User: The target is a Fur family transcriptional regulator from Alicyclobacillus: MDELLQRLRSEGFRMTQERLALLQQFRDIGRIVTPAEMHQIAQERGVSVGLTTVYRLFEALTKVGATVPFLVDGTIYYTFCDADHHHHVICMRCHRLTEVRGCPTYDGLPANWEVQGHRVDWFGVCPECQTDMQQAH

The starting nanobody, numbered sequentially along its chain, is: EVQLVESGGGLVQAGGSLRLSCAASGSISSIIGMGWYRQAPGKQRVVVASITDDGDTLYSNSVKGRFTISRDNAKNTVYLQMNSLKPEDTAVYYCWLMDTRFRSYWGQGTQVTVSS

Co-folded model of the target and the binder:
Amino acid sequence: MDELLQRLRSEGFRMTQERLALLQQFRDIGRIVTPAEMHQIAQERGVSVGLTTVYRLFEALTKVGATVPFLVDGTIYYTFCDADHHHHVICMRCHRLTEVRGCPTYDGLPANWEVQGHRVDWFGVCPECQTDMQQAH
Amino acid sequence: EVQLVESGGGLVQAGGSLRLSCAASGSISSIIGMGWYRQAPGKQRVVVASITDDGDTLYSNSVKGRFTISRDNAKNTVYLQMNSLKPEDTAVYYCWLMDTRFRSYWGQGTQVTVSS
């Protein structure tokens, strides 16, 4: 079983106390974030790191597959990607995400491909935001 | 499954001291860090102190010089020595642990109340 820390170290990433605190915030935030948003949230929660540190963490996590980019309305967002959770439902209004368990099956795949993985994310409007839209008037 | 058990919270007068401890048990893979977070009423949970597996530490500015985090690696236990306590230190204190697969575990929290 591959450890994510070992993979990060093989890419030259050293886990300092500041980077660990930032990773904890990112891991547990429960929504997609831009690097700037993650930086601001971390500062508000007592984690004093530079914006460059956030970019470096996201770059390292991307190299090892622990985060993926999401393009939402022309802006790139990120979330921590557990190795066992590649599927998400993302609210286009408030950006909260929910993990989706279970892999979908799709029988339209070309017969002669060796399939080595898949990623499925859904985008929509969460129930809370639907209620807010109905009551906006 | 990993369990975190906090102890050492309670009621104390301003200027007093408390020592929190948190033991990790269960199916523990290698740990990259442990720490303490706190949440005051009506506020969000914020970092107090953290410590890496090689002993590197981080403190929030509000507790520097007053609080000391330490770790017993053999027991998978983290401690928070809290000195010169102030009423603004009143909060629920949560133990936190991250393993080398970046899984995050939280304790149930322990109340610390500092009276003036």
């Amino acid at each position: 079983m591959d450890e994510l820390l070992q993979r990060l170290r093989s890419e030259g990433f050293r886990m300092t106390q500041e980077r660990l605190a930032l990773l904890q915030q990112f891991r547990d935030i429960g929504r997609i974030v831009t690097p700037a948003e993650m930086h601001q949230i971390a500062q508000e929660r007592g984690v004093s790191v530079g914006l460059t540190t956030v970019y470096r963490l996201f770059e390292a996590l991307t190299k090892v597959g622990a985060t993926v980019p999401f393009l939402v309305d022309g802006t790139i967002y990120y979330t921590f990607c557990d190795a066992d959770h590649h599927h998400h439902v993302i609210c286009m209004r408030c950006h909260r995400l929910t993990e989706v368990r279970g892999c979908p099956t799709y029988d339209g795949l070309p017969a002669n491909w060796e399939v080595q993985g898949h990623r499925v994310d859904w985008f929509g409007v969460c129930p809370e935001c639907q209620t807010d839209m109905q009551q906006a008037h | 499954e990993v369990q975190l058990v906090e102890s050492g919270g309670g009621l104390v007068q301003a200027g007093g001291s408390l020592r929190l401890s948190c033991a990790a048990s269960g199916s523990i893979s290698s740990i990259i860090g442990m720490g303490w977070y706190r949440q005051a009423p009506g506020k969000q949970r914020v970092v107090v102190a953290s410590i890496t597996d090689d002993g590197d530490t981080l403190y929030s500015n509000s507790v520097k010089g007053r609080f000391t985090i330490s770790r017993d690696n053999a027991k998978n236990t983290v401690y928070l020595q809290m000195n010169s306590l102030k009423p603004e230190d009143t909060a629920v204190y949560y133990c936190w642990l991250m393993d080398t697969r970046f899984r995050s575990y939280w304790g149930q929290g322990t109340q610390v109340t500092v009276s003036s």

Model: All structures and binding outcomes here are computed from models of the complex, not measured.

User: Take I51V/R101A/S104W. The binder's Ile51 in CDR2 has no steady contact. In CDR3, Arg101 grazes the target's N-terminus and Ser104 hydrogen-bonds to target Asp28. Is this variant a better binder than the starting design?

Model: No, it is predicted to be far poorer, with no reliable binding pose. A bulky tryptophan may not fit the polar site by Asp28, but the substitutions aren't tested separately.

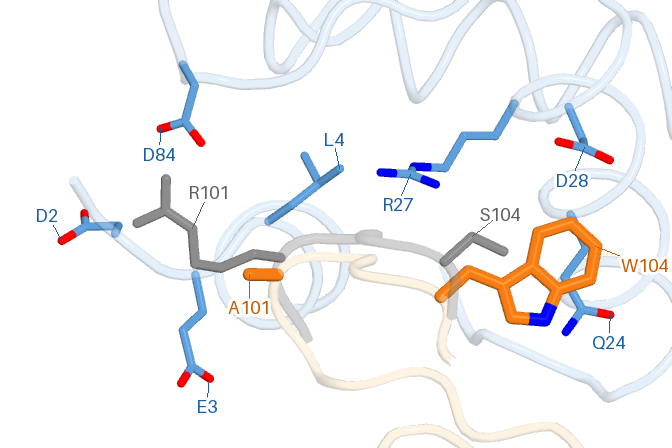
S104W and R101A near target Asp2, Glu3, Gln24 and Asp28, with old side chains gray, new ones orange and target residues blue. Only one of the repeated predictions is pictured each time, with dashes for its possible hydrogen bonds; a bond that most other predictions lack is treated as absent in the text.

User: Imagine L58Q/W96T. Leu58 in CDR2 rests against target Gln17, and Trp96 in CDR3 against target Leu20 and Gln24. How would affinity compare?

Model: Predicted affinity is lower, and the complex cannot be modelled with confidence. Both substitutions replace hydrophobic surface with polar groups, which probably weakens packing against this helix.

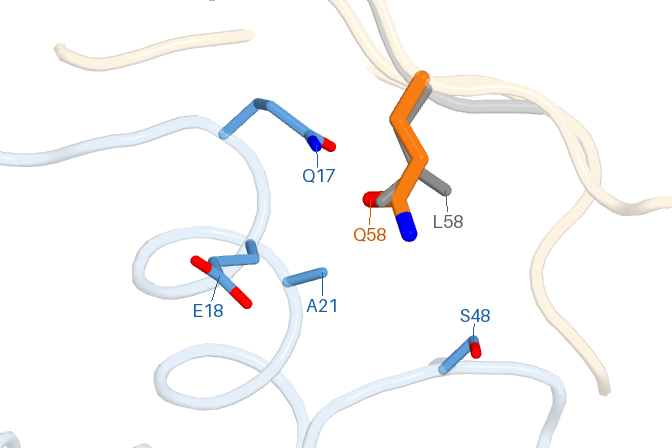
L58Q with target Gln17, Glu18, Ala21 and Ser48.

User: Arg103 in CDR3 only brushes target Arg27. What does R103N do to binding?

Model: Improvement, as predicted, so this becomes the running best. Asn103 sits loosely by target Arg27 and Asp84. The contacts explain little, though removing a positive charge beside Arg27 may ease repulsion.

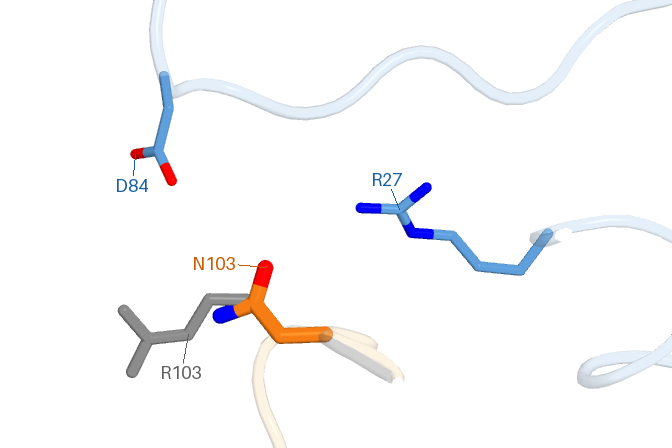
R103N with target Arg27 and Asp84.

User: Does S104N, changing the serine bonded to target Asp28, beat the running best?

Model: No, they're predicted to be on par, and the serine stays. Asn104 keeps the Asp28 bond and adds one to the backbone of target Gln24. Elsewhere, binder Tyr37 gains a hydrogen bond to target Gln25 while binder Gln44 loses its bond to target Arg45, so gains and losses may cancel.

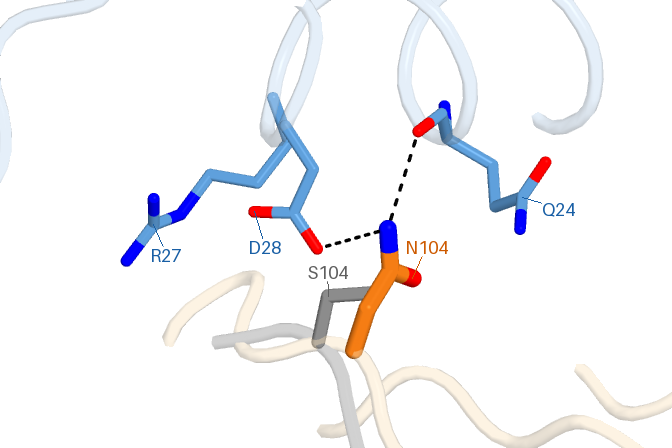
S104N with target Gln24, Arg27 and Asp28.

User: Consider T57H/W96L/F102Y. Thr57 in CDR2 skims target Gln17, and Trp96 covers target Leu20 and Gln24. Phe102 in CDR3 nestles among target Leu4, Leu5, Leu8, Met15, Leu23, Leu61 and Phe80. Where would affinity land?

Model: Far lower in the prediction, with no dependable pose. Tyrosine may force a hydroxyl into a greasy pocket, and leucine offers less surface than tryptophan, but the individual effects are unknown.

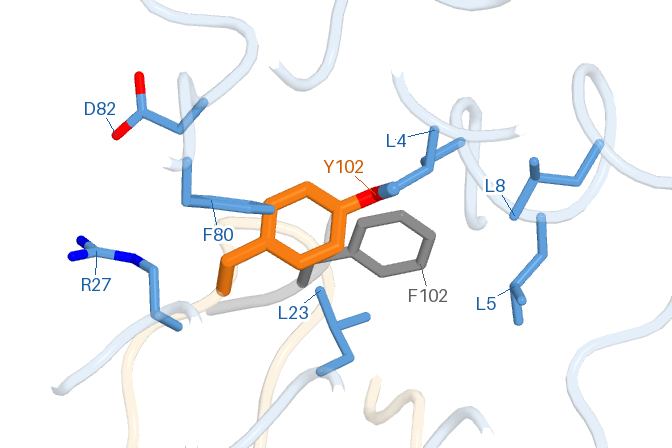
F102Y with target Leu4, Leu5, Leu8, Leu23 and Phe80.

User: Gly33 in CDR1 lies just within reach of target Leu20, Thr57 skims target Gln17, and Met98 in CDR3 leans on target Leu23 and Arg27. What is your short verdict on G33K/T57Y/M98Q?

Model: A steep predicted decline, without a convincing complex. Lysine adds bulk and charge near a target leucine, while glutamine makes a nonpolar contact polar. Either could be responsible, as could the larger residue at 57.

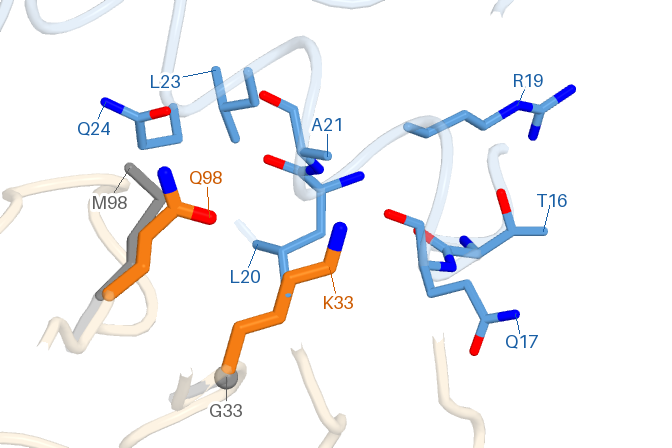
M98Q and G33K laid onto the earlier design's pose, with target Gln17, Leu20, Leu23 and Gln24.

User: Next is D56N/T100D. Asp56 in CDR2 touches target Gln17. Thr100 in CDR3 hydrogen-bonds to target Asp2 and pairs backbones with target Leu5. Is this a better binder?

Model: Yes, it's predicted to be better, and both substitutions carry forward. Asn56 still touches Gln17, and Asp100 keeps the Leu5 pairing but loses the Asp2 bond. Binder Thr52 now reaches target Leu20. That extra packing may help, but the contacts don't show which substitution matters.

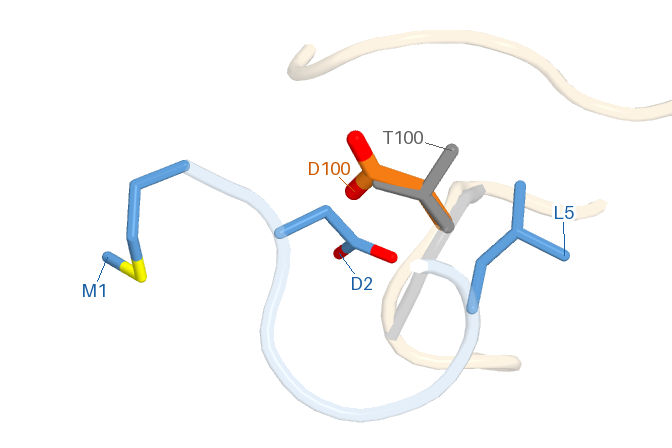
T100D with target Met1, Asp2 and Leu5.

User: Suppose we make I32L/T57S/S104N. Ile32 in CDR1 contacts target Leu5 and Leu20, Thr57 skims target Gln17, and Ser104 bonds to target Asp28. How does affinity compare?

Model: Modelled affinity is higher, making this the running best. Leu32 keeps only Leu5, Ser57 remains peripheral, and Asn104 bonds to Asp28 and the target's Gln24 backbone. Binder Met98 shifts from target Arg27 to Leu20, and binder Asn103 now hydrogen-bonds to Arg27, though Asp100 loses its backbone pairing. S104N alone was neutral, so the gain probably comes from the other substitutions or the combination.

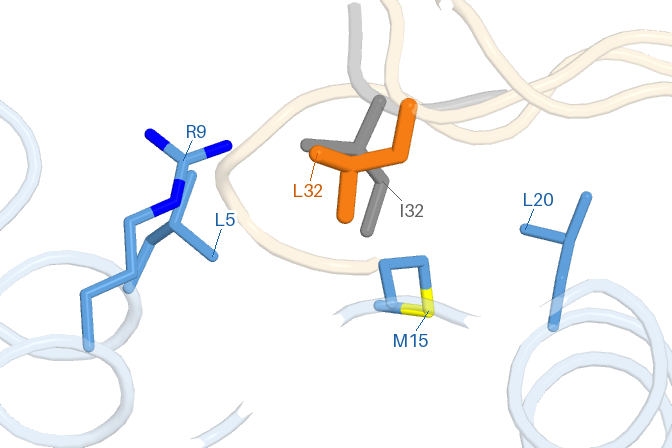
I32L with target Leu5, Arg9, Met15 and Leu20.

User: Leu32 rests on target Leu5, Thr52 in CDR2 meets target Gln17 and Leu20, and Phe102 sits among target Leu4, Leu5, Leu8 and Phe80. Briefly, what comes of L32M/T52Y/F102D?

Model: A large predicted decline, with no trustworthy pose. Burying aspartate's charge among hydrophobic residues is the likeliest cause, although tyrosine at 52 could also crowd the helix.

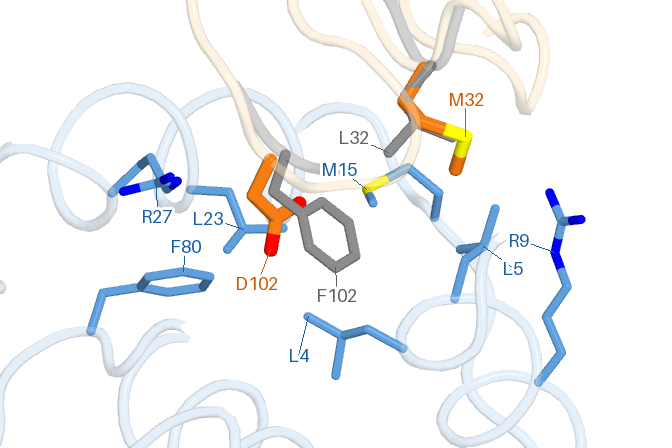
F102D and L32M laid onto the earlier design's pose, with target Leu4, Leu5, Met15, Leu23 and Phe80.

User: Does W96S, replacing the ring that lies over target Leu20 and Gln24, make a better binder?

Model: No, a much poorer one is predicted. Ser96 hydrogen-bonds to Gln24 but leaves Leu20, and binder Tyr37 and Thr52 lose their packing against Gln24 and Leu20, respectively. A hydrogen bond apparently cannot replace the broad ring, which also fits the losses in variants carrying threonine or leucine here.

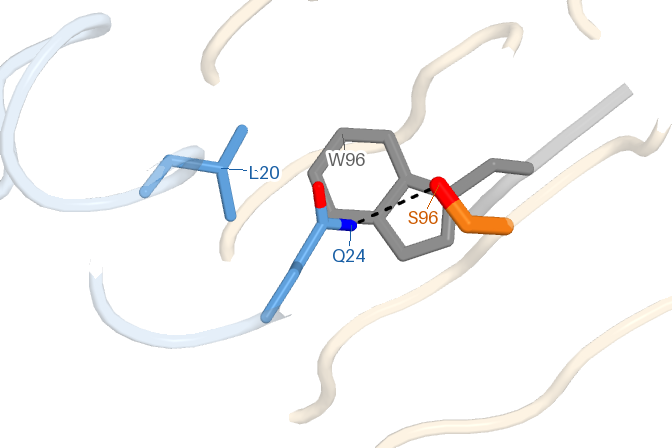
W96S with target Leu20 and Gln24.

User: Picture L58R/F102I. Leu58 now spans target Gln17, Glu18 and Ala21, while Phe102 fills the leucine pocket and bonds through its backbone to target Arg27. What happens to affinity?

Model: It is expected to fall sharply. Arg58 keeps Gln17 and bonds to the target's Ser48 backbone, but leaves Glu18 and Ala21. Ile102 keeps the Arg27 bond and gains target Leu23, yet loses Leu5 and Leu8. Even a new salt bridge from binder Asp53 to target Arg9 seems unable to repay the lost packing.

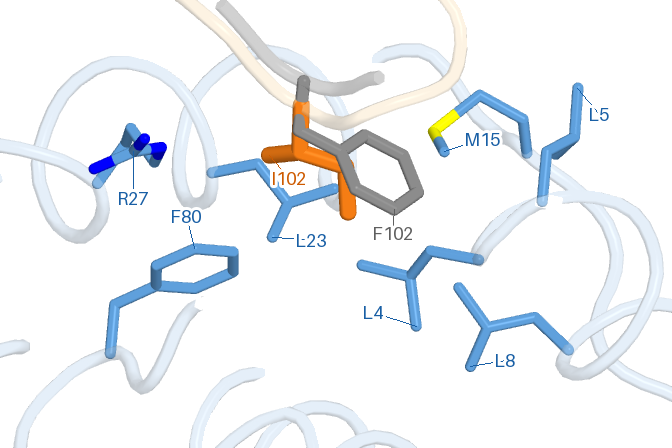
F102I with target Leu4, Leu5, Leu8, Leu23, Arg27 and Phe80.

User: How would you sum up L58A, at that same leucine against target Gln17, Glu18 and Ala21?

Model: A large predicted decline, and the model finds no settled pose. This isolates position 58: alanine is probably too short to cover the helix. The variants with glutamine or arginine here also lost ground, suggesting that both size and hydrophobicity matter.

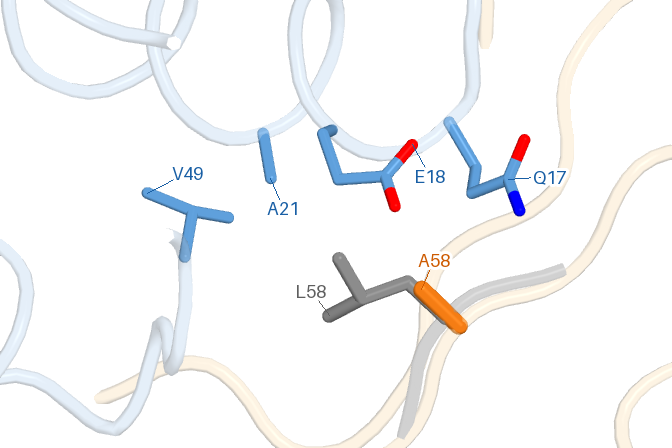
L58A laid onto the earlier design's pose, with target Gln17, Glu18, Ala21 and Val49.

User: In CDR3, Asp100 lightly touches target Asp2 and Leu5, Arg101 grazes target Asp2 and Arg27, and Phe102 occupies the pocket. Does D100V/R101S/F102L bind better?

Model: No, it is predicted to bind far worse. Val100 settles against Asp2 and Leu5, and Ser101 stays marginal. Leu102, like isoleucine, gains target Leu23 but loses Leu5 and Leu8. This suggests the pocket needs the ring's reach, though the other substitutions may contribute.

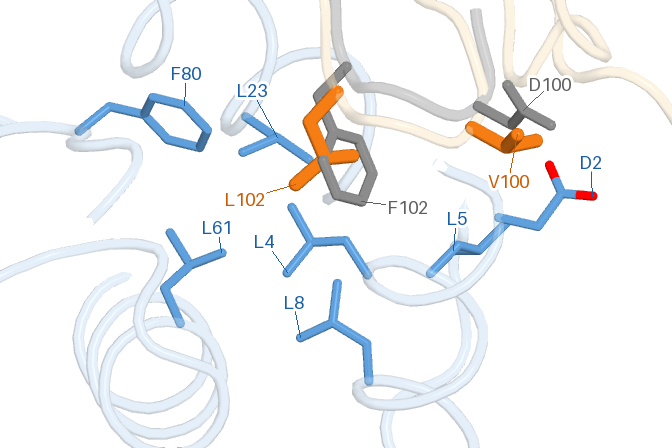
F102L and D100V with target Asp2, Leu4, Leu5, Leu8, Leu23 and Phe80.

User: If only R101K is made, at the arginine grazing target Asp2 and Arg27, how does affinity compare?

Model: Predicted affinity is roughly unchanged, so arginine stays. Lys101 lies against Asp2 and keeps the positive charge, which probably makes it an easy exchange at the interface's edge.

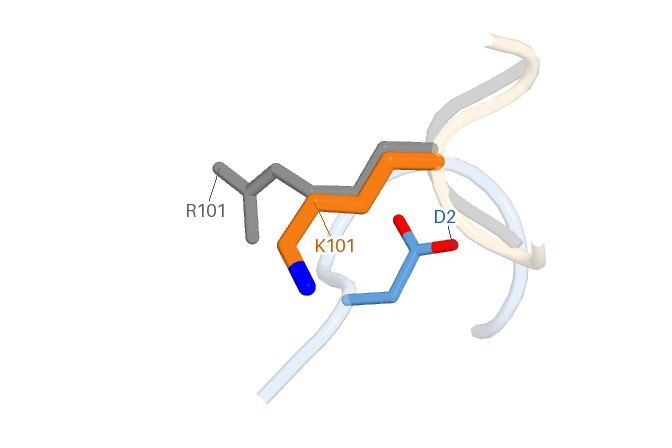
R101K with target Asp2.

User: Phe102 occupies the pocket, Asn103 bonds to target Arg27, and Asn104 bonds to target Asp28 and the Gln24 backbone. What is your short verdict on F102L/N103S/N104D?

Model: A severe predicted decline, with no credible pose. Aspartate at 104 cannot donate asparagine's side-chain hydrogen bonds and may repel Asp28. Losing the ring and shortening residue 103 could add to the damage.

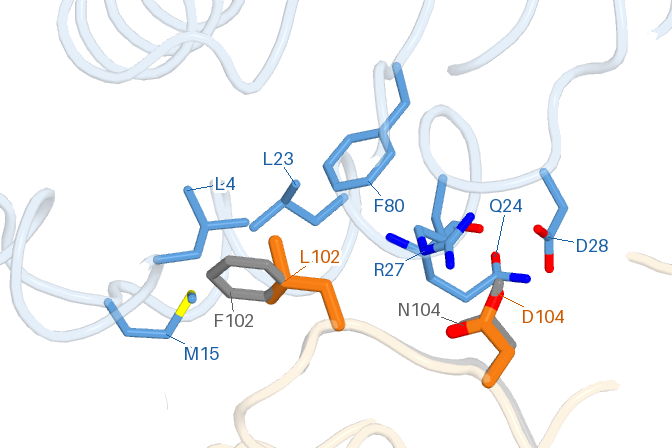
F102L and N104D laid onto the earlier design's pose, with target Leu4, Leu23, Gln24, Arg27, Asp28 and Phe80.

User: Which design is best overall, and what does this target want?

Model: The best carries I32L/D56N/T57S/T100D/R103N/S104N and is predicted to bind far better than the start, with moderate confidence in its interface: EVQLVESGGGLVQAGGSLRLSCAASGSISSILGMGWYRQAPGKQRVVVASITDDGNSLYSNSVKGRFTISRDNAKNTVYLQMNSLKPEDTAVYYCWLMDDRFNNYWGQGTQVTVSS

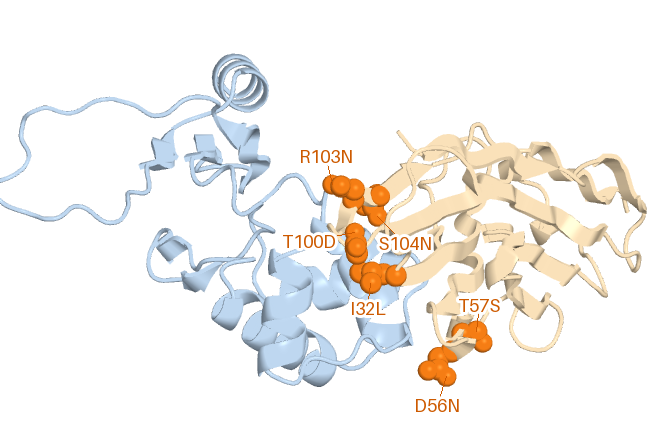
The final complex, with the target pale blue, the binder pale orange and side chains that differ from the start as orange spheres.

The predictions favor large hydrophobic side chains against the target's helices: Trp96 over target Leu20 and Gln24, Leu58 along target Gln17, Glu18 and Ala21, and Phe102 among target Leu4, Leu5, Leu8 and Phe80. Single substitutions support the first two. Every variant replacing Phe102 fared far worse, but each carried other changes.

Binder Leu32 and Met98 extend this nonpolar surface. The framework also contributes, with Tyr37 and Trp106 at target Gln24, and Gln44, Val46 and Val47 at target Arg45, though none was varied.

Beside target Arg27 and Asp28, the predictions favor small, neutral hydrogen-bonding residues: asparagine at binder position 103 and asparagine or serine at 104. Position 101 accepts arginine or lysine. The models argue against shrinking the hydrophobic anchors or trading them for polar contacts and, less certainly, against bulk or negative charge at 104.